Biochemist: Which surface does this minibinder cover on hydroxymyristoyl-ACP dehydratase from Pseudomonadota?

The target is: MLMTRGALTDLIPHAGTMCLLDGVLSWDRNRIRCIARSHRDPDNPLRHAGRLAALCGVEYASQAMAVHGGLTGGGTRPAAGYLASLRDLACRVERLDDLVDDLIIEAENLTGEGSRVIYAFSVTAAGRELLNGRAAVVIDAGIADLGAA

The starting binder is: GEKYLLIKSLDFTPNPDGSPTITVIFRQASDDDDDDDKEDYELVAKLNEILKSVVSKELGKELNRIFDKIWAFLNQ

A model of the two together, with the target as the first chain:
Amino acid sequence: MLMTRGALTDLIPHAGTMCLLDGVLSWDRNRIRCIARSHRDPDNPLRHAGRLAALCGVEYASQAMAVHGGLTGGGTRPAAGYLASLRDLACRVERLDDLVDDLIIEAENLTGEGSRVIYAFSVTAAGRELLNGRAAVVIDAGIADLGAA
Amino acid sequence: GEKYLLIKSLDFTPNPDGSPTITVIFRQASDDDDDDDKEDYELVAKLNEILKSVVSKELGKELNRIFDKIWAFLNQ
Repeated sequence: MLMTRGALTDLIPHAGTMCLLDGVLSWDRNRIRCIARSHRDPDNPLRHAGRLAALCGVEYASQAMAVHGGLTGGGTRPAAGYLASLRDLACRVERLDDLVDDLIIEAENLTGEGSRVIYAFSVTAAGRELLNGRAAVVIDAGIADLGAA
Repeated sequence: GEKYLLIKSLDFTPNPDGSPTITVIFRQASDDDDDDDKEDYELVAKLNEILKSVVSKELGKELNRIFDKIWAFLNQ
């Protein structure tokens, strides 16, 4: 494991239980692989009525993309990255919280540089593909508060 | 073949008050799908609150809600 959760909080604008990833397994200029176990955590903040819907896997992928943006930007934390759109998202399960295996999140930069990029991504468990699709993400080192809780 | 949910697109559009409208185009698909008869469906959800962050607890909860609506629609 190249990075653990503690190091990840330096690269994304999430803290506590909103940091869904547990580590980075590998990365290069165009790709990142992350691991997560938080789908089994009953305190996962994205759970609704005790369930973690499979579409929440998009948040896992978004965090992986934000980490990748930080790593390829020389280790500088971007202020925020946000999801602009999704395309061709195949979702093969209804929920994530009942999966016993770790989640593997992969993201690959397909196009774009600067603040707007397209990633292909997947979320798998034990080799089974759960979600895959494409995301347009805005990554901005100076992005202001999009809203406070 | 195995059936799955295909979200062809999900887009965020800001309203004049800054709150997002989420538009989802989706259908049920199959790995051996040559079903040209299947129609795409549209779900439009206007959020009543300005989201605090696009990668946030509130966005995640809205994605849960949208997903539940989609599955309920496809299974009925």

Structural biologist: It covers an exposed strand edge and the neighboring helix and loops. Binder residues 5 to 10 pair with the strand spanning target L86 to C91, while a binder loop and helix lie against target Y82, M18 and L55. All structures and binding effects here are predictions from computed interfaces, not measurements.

Biochemist: With that binder as the baseline, what do K8E and V54I do?

Structural biologist: Predicted binding is sharply reduced, and the candidate has no reliable placement. Binder K8 originally makes a backbone hydrogen bond with target D88, and binder V54 rests on target G81 and Y82. Glutamate might repel D88, but neither substitution is isolated.

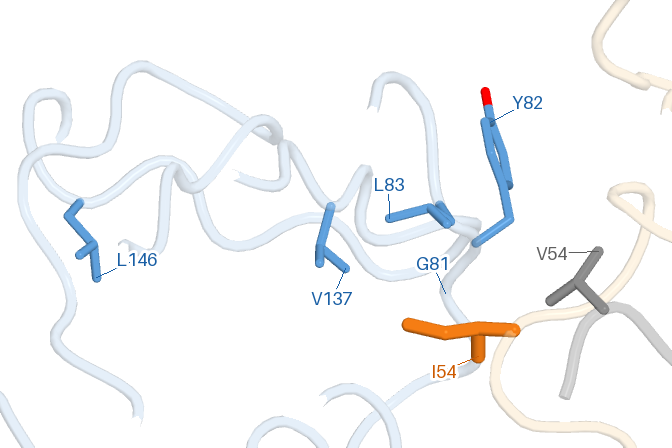
V54I near target G81, Y82 and V137, with the old side chain gray, the new one orange and target residues blue. Dashes in these pictures mark polar contacts in a single prediction; the text follows the consensus of the predictions, so the two can differ.

Biochemist: What about L5F with K57L?

Structural biologist: They are predicted to be harmful. Binder F5 preserves the backbone bond and packing with target C91, while binder L57 keeps target P45 but loses M18, which may cost some packing.

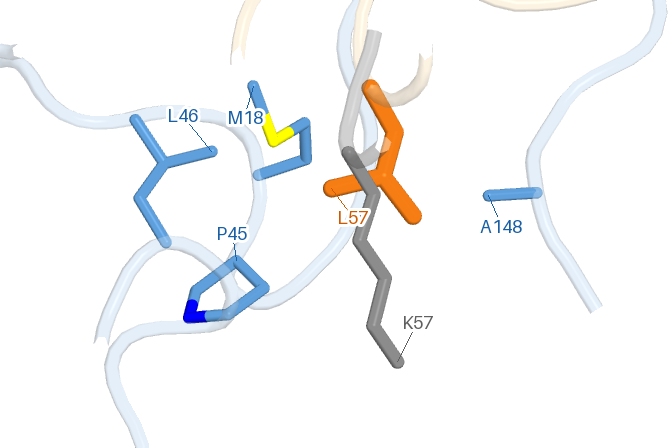
K57L beside target M18, P45 and L46.

Biochemist: And L51P with K57I?

Structural biologist: Predicted binding is essentially unchanged, so the baseline stays. Binder I57 keeps target M18 and releases P45, binder P51 only grazes target Y82, and binder V54 gains target S62. These small exchanges may balance out.

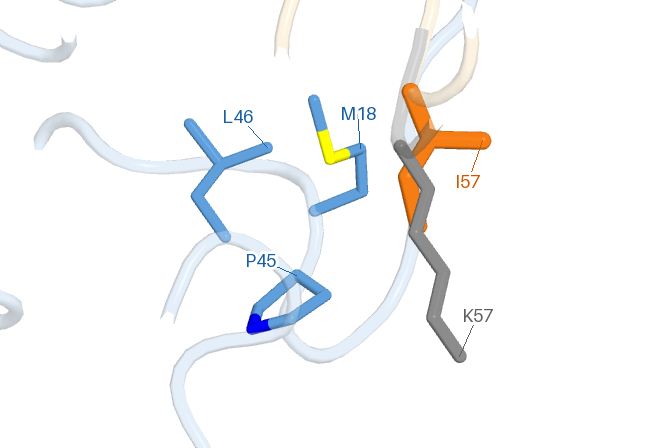
K57I with target M18, P45 and L46.

Biochemist: How does L51Y with S56D fare?

Structural biologist: The pair is predicted to be harmless, without improving on the baseline. Neither leucine nor tyrosine at binder position 51 engages the target steadily. Binder S56 only brushes target H14, M18, L46 and E59, and aspartate just M18, so little seems at stake.

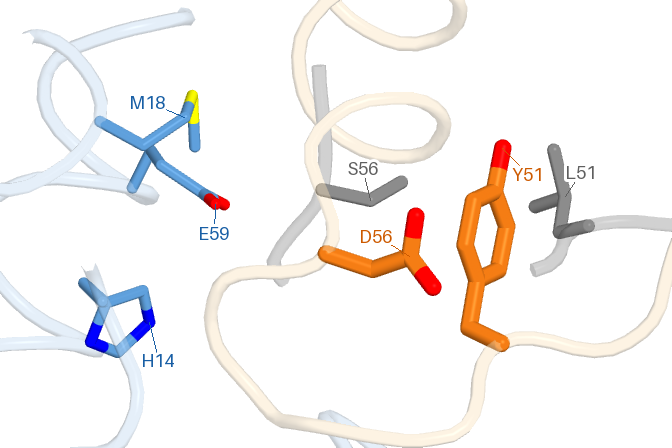
S56D and L51Y, with target H14, M18 and E59.

Biochemist: What follows from K52P and S53T?

Structural biologist: Predicted binding is about the same, and neither is kept. Binder position 52 trades a faint touch on target D145 for one on Y82. Binder T53 settles against target L146 and G147, where serine hardly reaches, but this chain end apparently offers little.

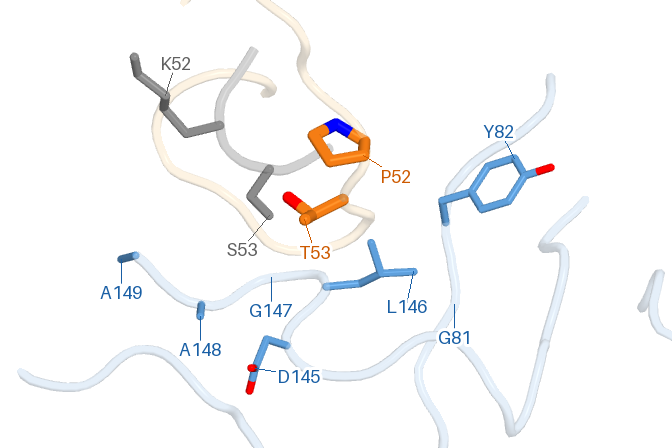
S53T and K52P near target Y82, D145, L146 and G147.

Biochemist: Suppose we take L10D and F67W.

Structural biologist: They are predicted to destabilize the complex severely, leaving no dependable binding geometry. In the baseline, binder L10 packs and pairs with target L86, and binder F67 covers target A53, A54, L55, C91 and E94. A charge against leucine could be costly, as could the larger ring.

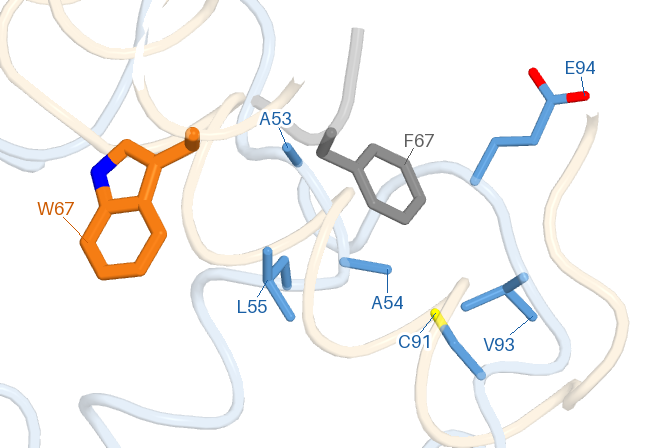
F67W laid onto the earlier pose, beside target A53, L55, C91 and E94.

Biochemist: And L10F with F67L at those positions?

Structural biologist: Predicted binding is reduced. Binder F10 retains both interactions with target L86, but binder L67 reaches only target A53 and L55. Losing A54, C91 and E94 is a plausible cause.

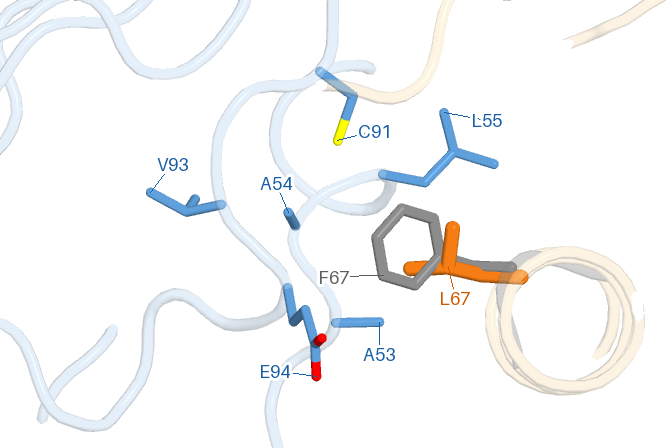
F67L with target A53, A54, L55, C91 and E94.

Biochemist: What happens with K57E and F67Q?

Structural biologist: This candidate is predicted to stabilize the complex and becomes the baseline. Binder Q67 still lies against target A53 and L55, and hydrogen-bonds to the backbone of target A54, L55 and E94. Its amide can both donate and accept, which probably suits backbone groups that phenylalanine cannot satisfy.

Binder E57 keeps target M18 but not P45. Binder V54 gains target S62, and binder V55 gains target P13 while losing its bond to target H14. The credit belongs to the pair.

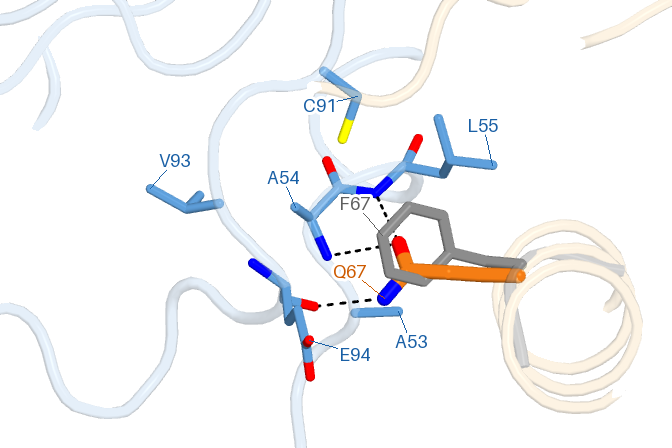
F67Q beside target A53, A54, L55 and E94.

Biochemist: From there, what do F12N and E57F give?

Structural biologist: They are predicted to be harmful. Binder N12 gains hydrogen bonds to the backbone of target L83 and A84 but stops packing against L83. Binder F57 leaves target M18, and binder V54 loses target S62 and Y82. The new bonds apparently cannot repay the lost packing.

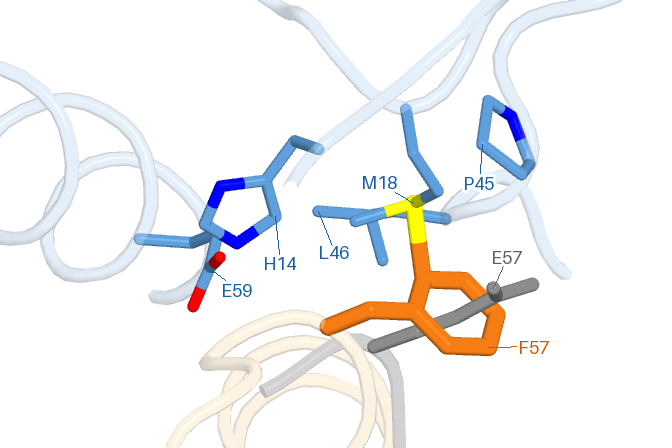
E57F near target H14, M18 and E59.

Biochemist: How about D11E and L63H?

Structural biologist: Predicted binding is greatly reduced, with no trustworthy arrangement of the complex. Baseline D11 forms a salt bridge with target R87, and binder L63 sits against target L55 and V58. Histidine may suit that hydrophobic patch poorly, though the longer acid could also matter.

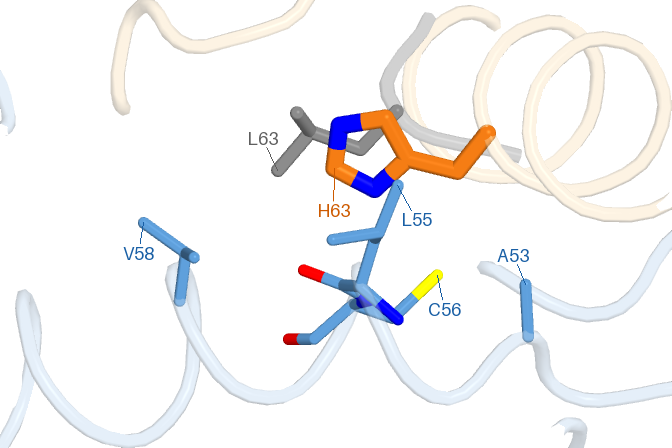
L63H with target L55, C56 and V58.

Biochemist: And L51T with E57A?

Structural biologist: Together they are predicted to destabilize the complex. Binder T51 loses leucine's faint contacts, and binder A57 scarcely reaches target M18. Binder L63 gains target C56, but binder V54 loses target S62 and Y82, suggesting a looser loop.

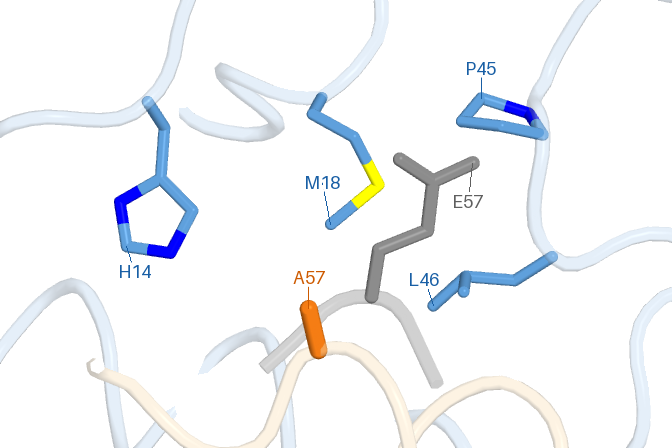
E57A near target H14, M18 and P45.

Biochemist: What do L63A and Q67E do?

Structural biologist: Predicted binding is reduced. Binder A63 keeps target L55 but exchanges V58 for C56. Binder E67 retains the bond to target L55 but loses those to A54 and E94, perhaps because a carboxylate cannot donate to backbone carbonyls. Binder I7 also loses target L55.

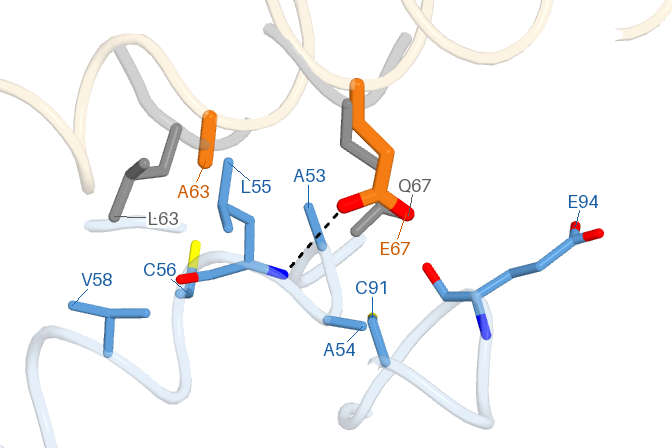
Q67E and L63A around target A54, L55, V58 and E94.

Biochemist: What about S53W and N64V?

Structural biologist: The combination is predicted to be harmful. Binder W53 leans on target Y82 but gives up serine's backbone bond with target G81. Binder V64 still meets target H48 and A53 but loses C56, and it lacks asparagine's amide for bonding to the backbone of target L46 and A53.

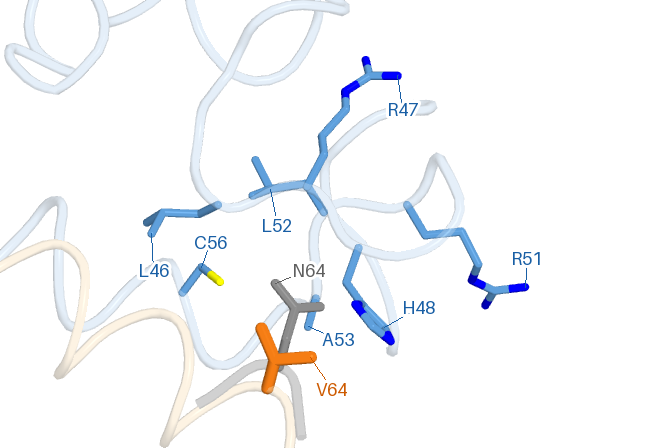
N64V beside target L46, H48, A53 and C56.

Biochemist: How do N64Y and Q67Y compare?

Structural biologist: They are predicted to destabilize the complex. Binder Y64 bonds to target H48 instead of the L46 and A53 backbone. Binder Y67 keeps the bond to target E94 but loses those to A54 and L55. Compact amides seem to match this backbone better.

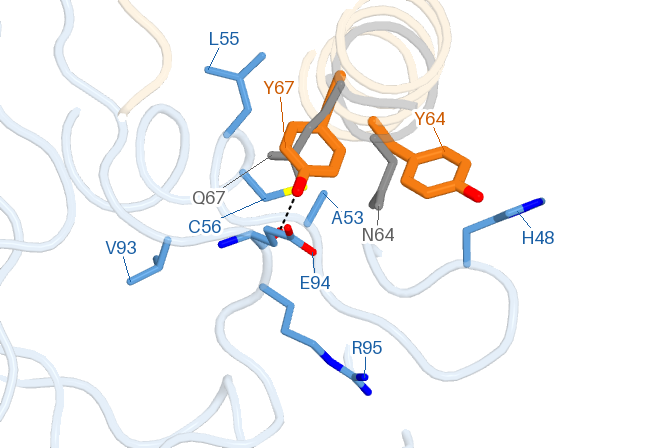
Q67Y and N64Y with target H48, A53, L55 and E94.

Biochemist: And V54L with S56N?

Structural biologist: Predicted binding is improved, and both enter the baseline. Binder L54 keeps target Y82 and V137, reaches A66, and makes backbone bonds to S62 and G81. Binder N56 preserves serine's backbone bond to target E59. Binder L51 now rests on target Y82, and binder V55 exchanges target S62 for I12. Leucine's longer reach may seat the loop better, although asparagine could contribute.

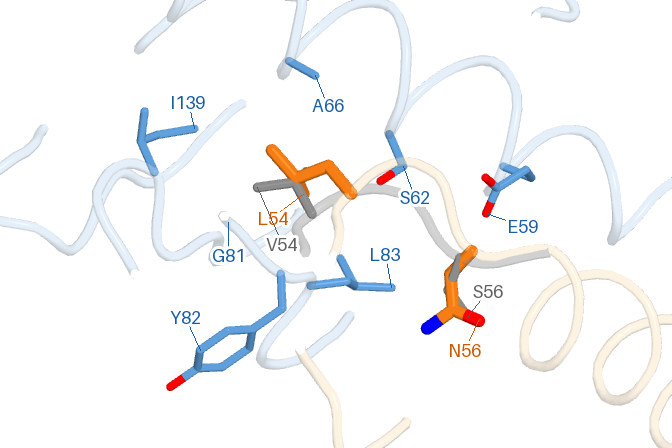
V54L and S56N among target E59, S62, A66, G81 and Y82.

Biochemist: What comes of E57W and G60L?

Structural biologist: They are predicted to be very harmful. Binder W57 still meets target M18, and binder L60 presses on target L46 and E59, which glycine only skims. The binder shifts, and its residues 51, 53 and 54 lose their holds on target Y82, G81 and S62, respectively. The added bulk may pry the loop away.

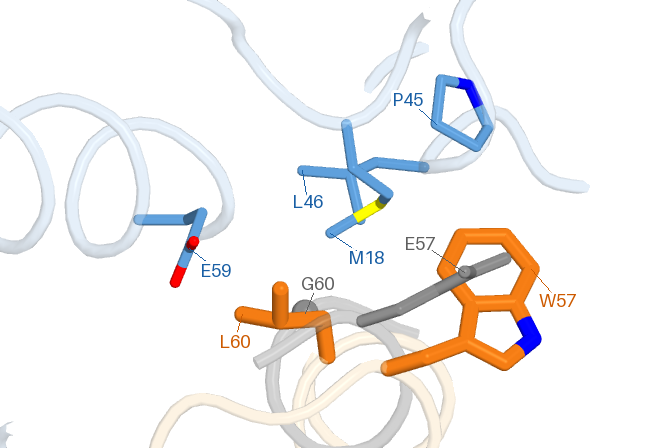
E57W and G60L beside target M18, L46 and E59.

Biochemist: And L10Y with L54D?

Structural biologist: Predicted binding is drastically reduced. The binder moves, and neither new residue holds a steady contact, so position 10 loses target L86 and position 54 loses target S62, A66, G81, Y82 and V137. Aspartate probably suits that largely nonpolar site poorly, though tyrosine may share the blame.

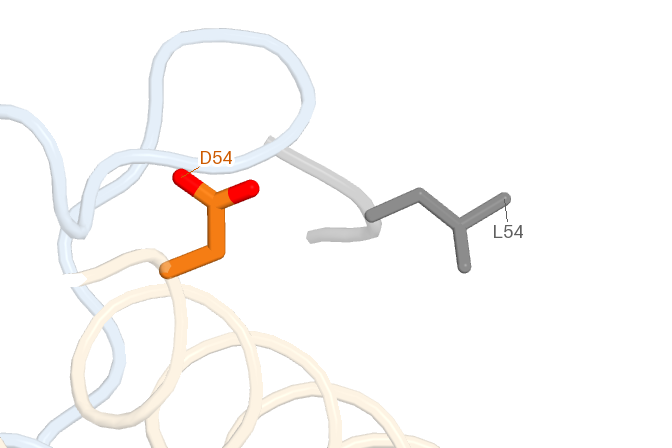
L54D, with the old binder laid onto the new pose and no target residue close enough to draw.

Biochemist: Which design is best overall?

Structural biologist: The one carrying V54L, S56N, K57E and F67Q. Its predicted binding is greatly improved over the start, and its interface is confidently modelled.

Its sequence is: GEKYLLIKSLDFTPNPDGSPTITVIFRQASDDDDDDDKEDYELVAKLNEILKSLVNEELGKELNRIQDKIWAFLNQ

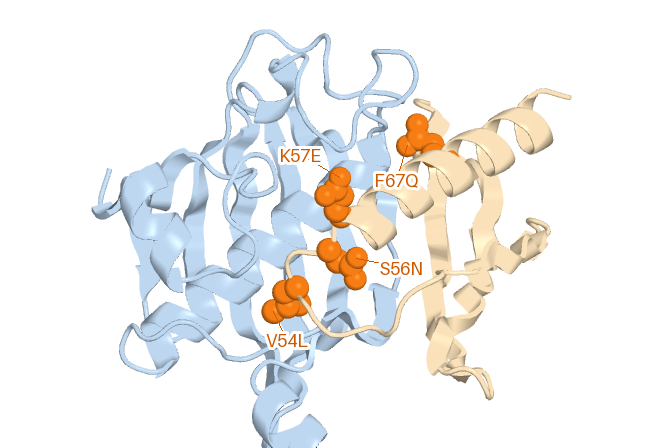
The final complex, with the target pale blue, the binder pale orange and the changed side chains as orange spheres.

Biochemist: So what does this target want from a binder?

Structural biologist: The predictions favor a strand paired along target L86 to C91, with hydrophobic binder I7, L10 and F12, and binder D11 and D31 countering target R87 and R92. In the loop, they favor leucine at binder position 54 against target A66, Y82 and V137, with N56 bonding to target E59. In the helix, they favor binder E57 against target M18, binder L63 against target L55 and V58, and amides at binder positions 64 and 67 to satisfy the target's backbone.

They disfavor aspartate at binder positions 10 and 54, bulk at 60, and replacing L63 or either helix amide. Because the substitutions come in pairs, each single-position preference remains an inference.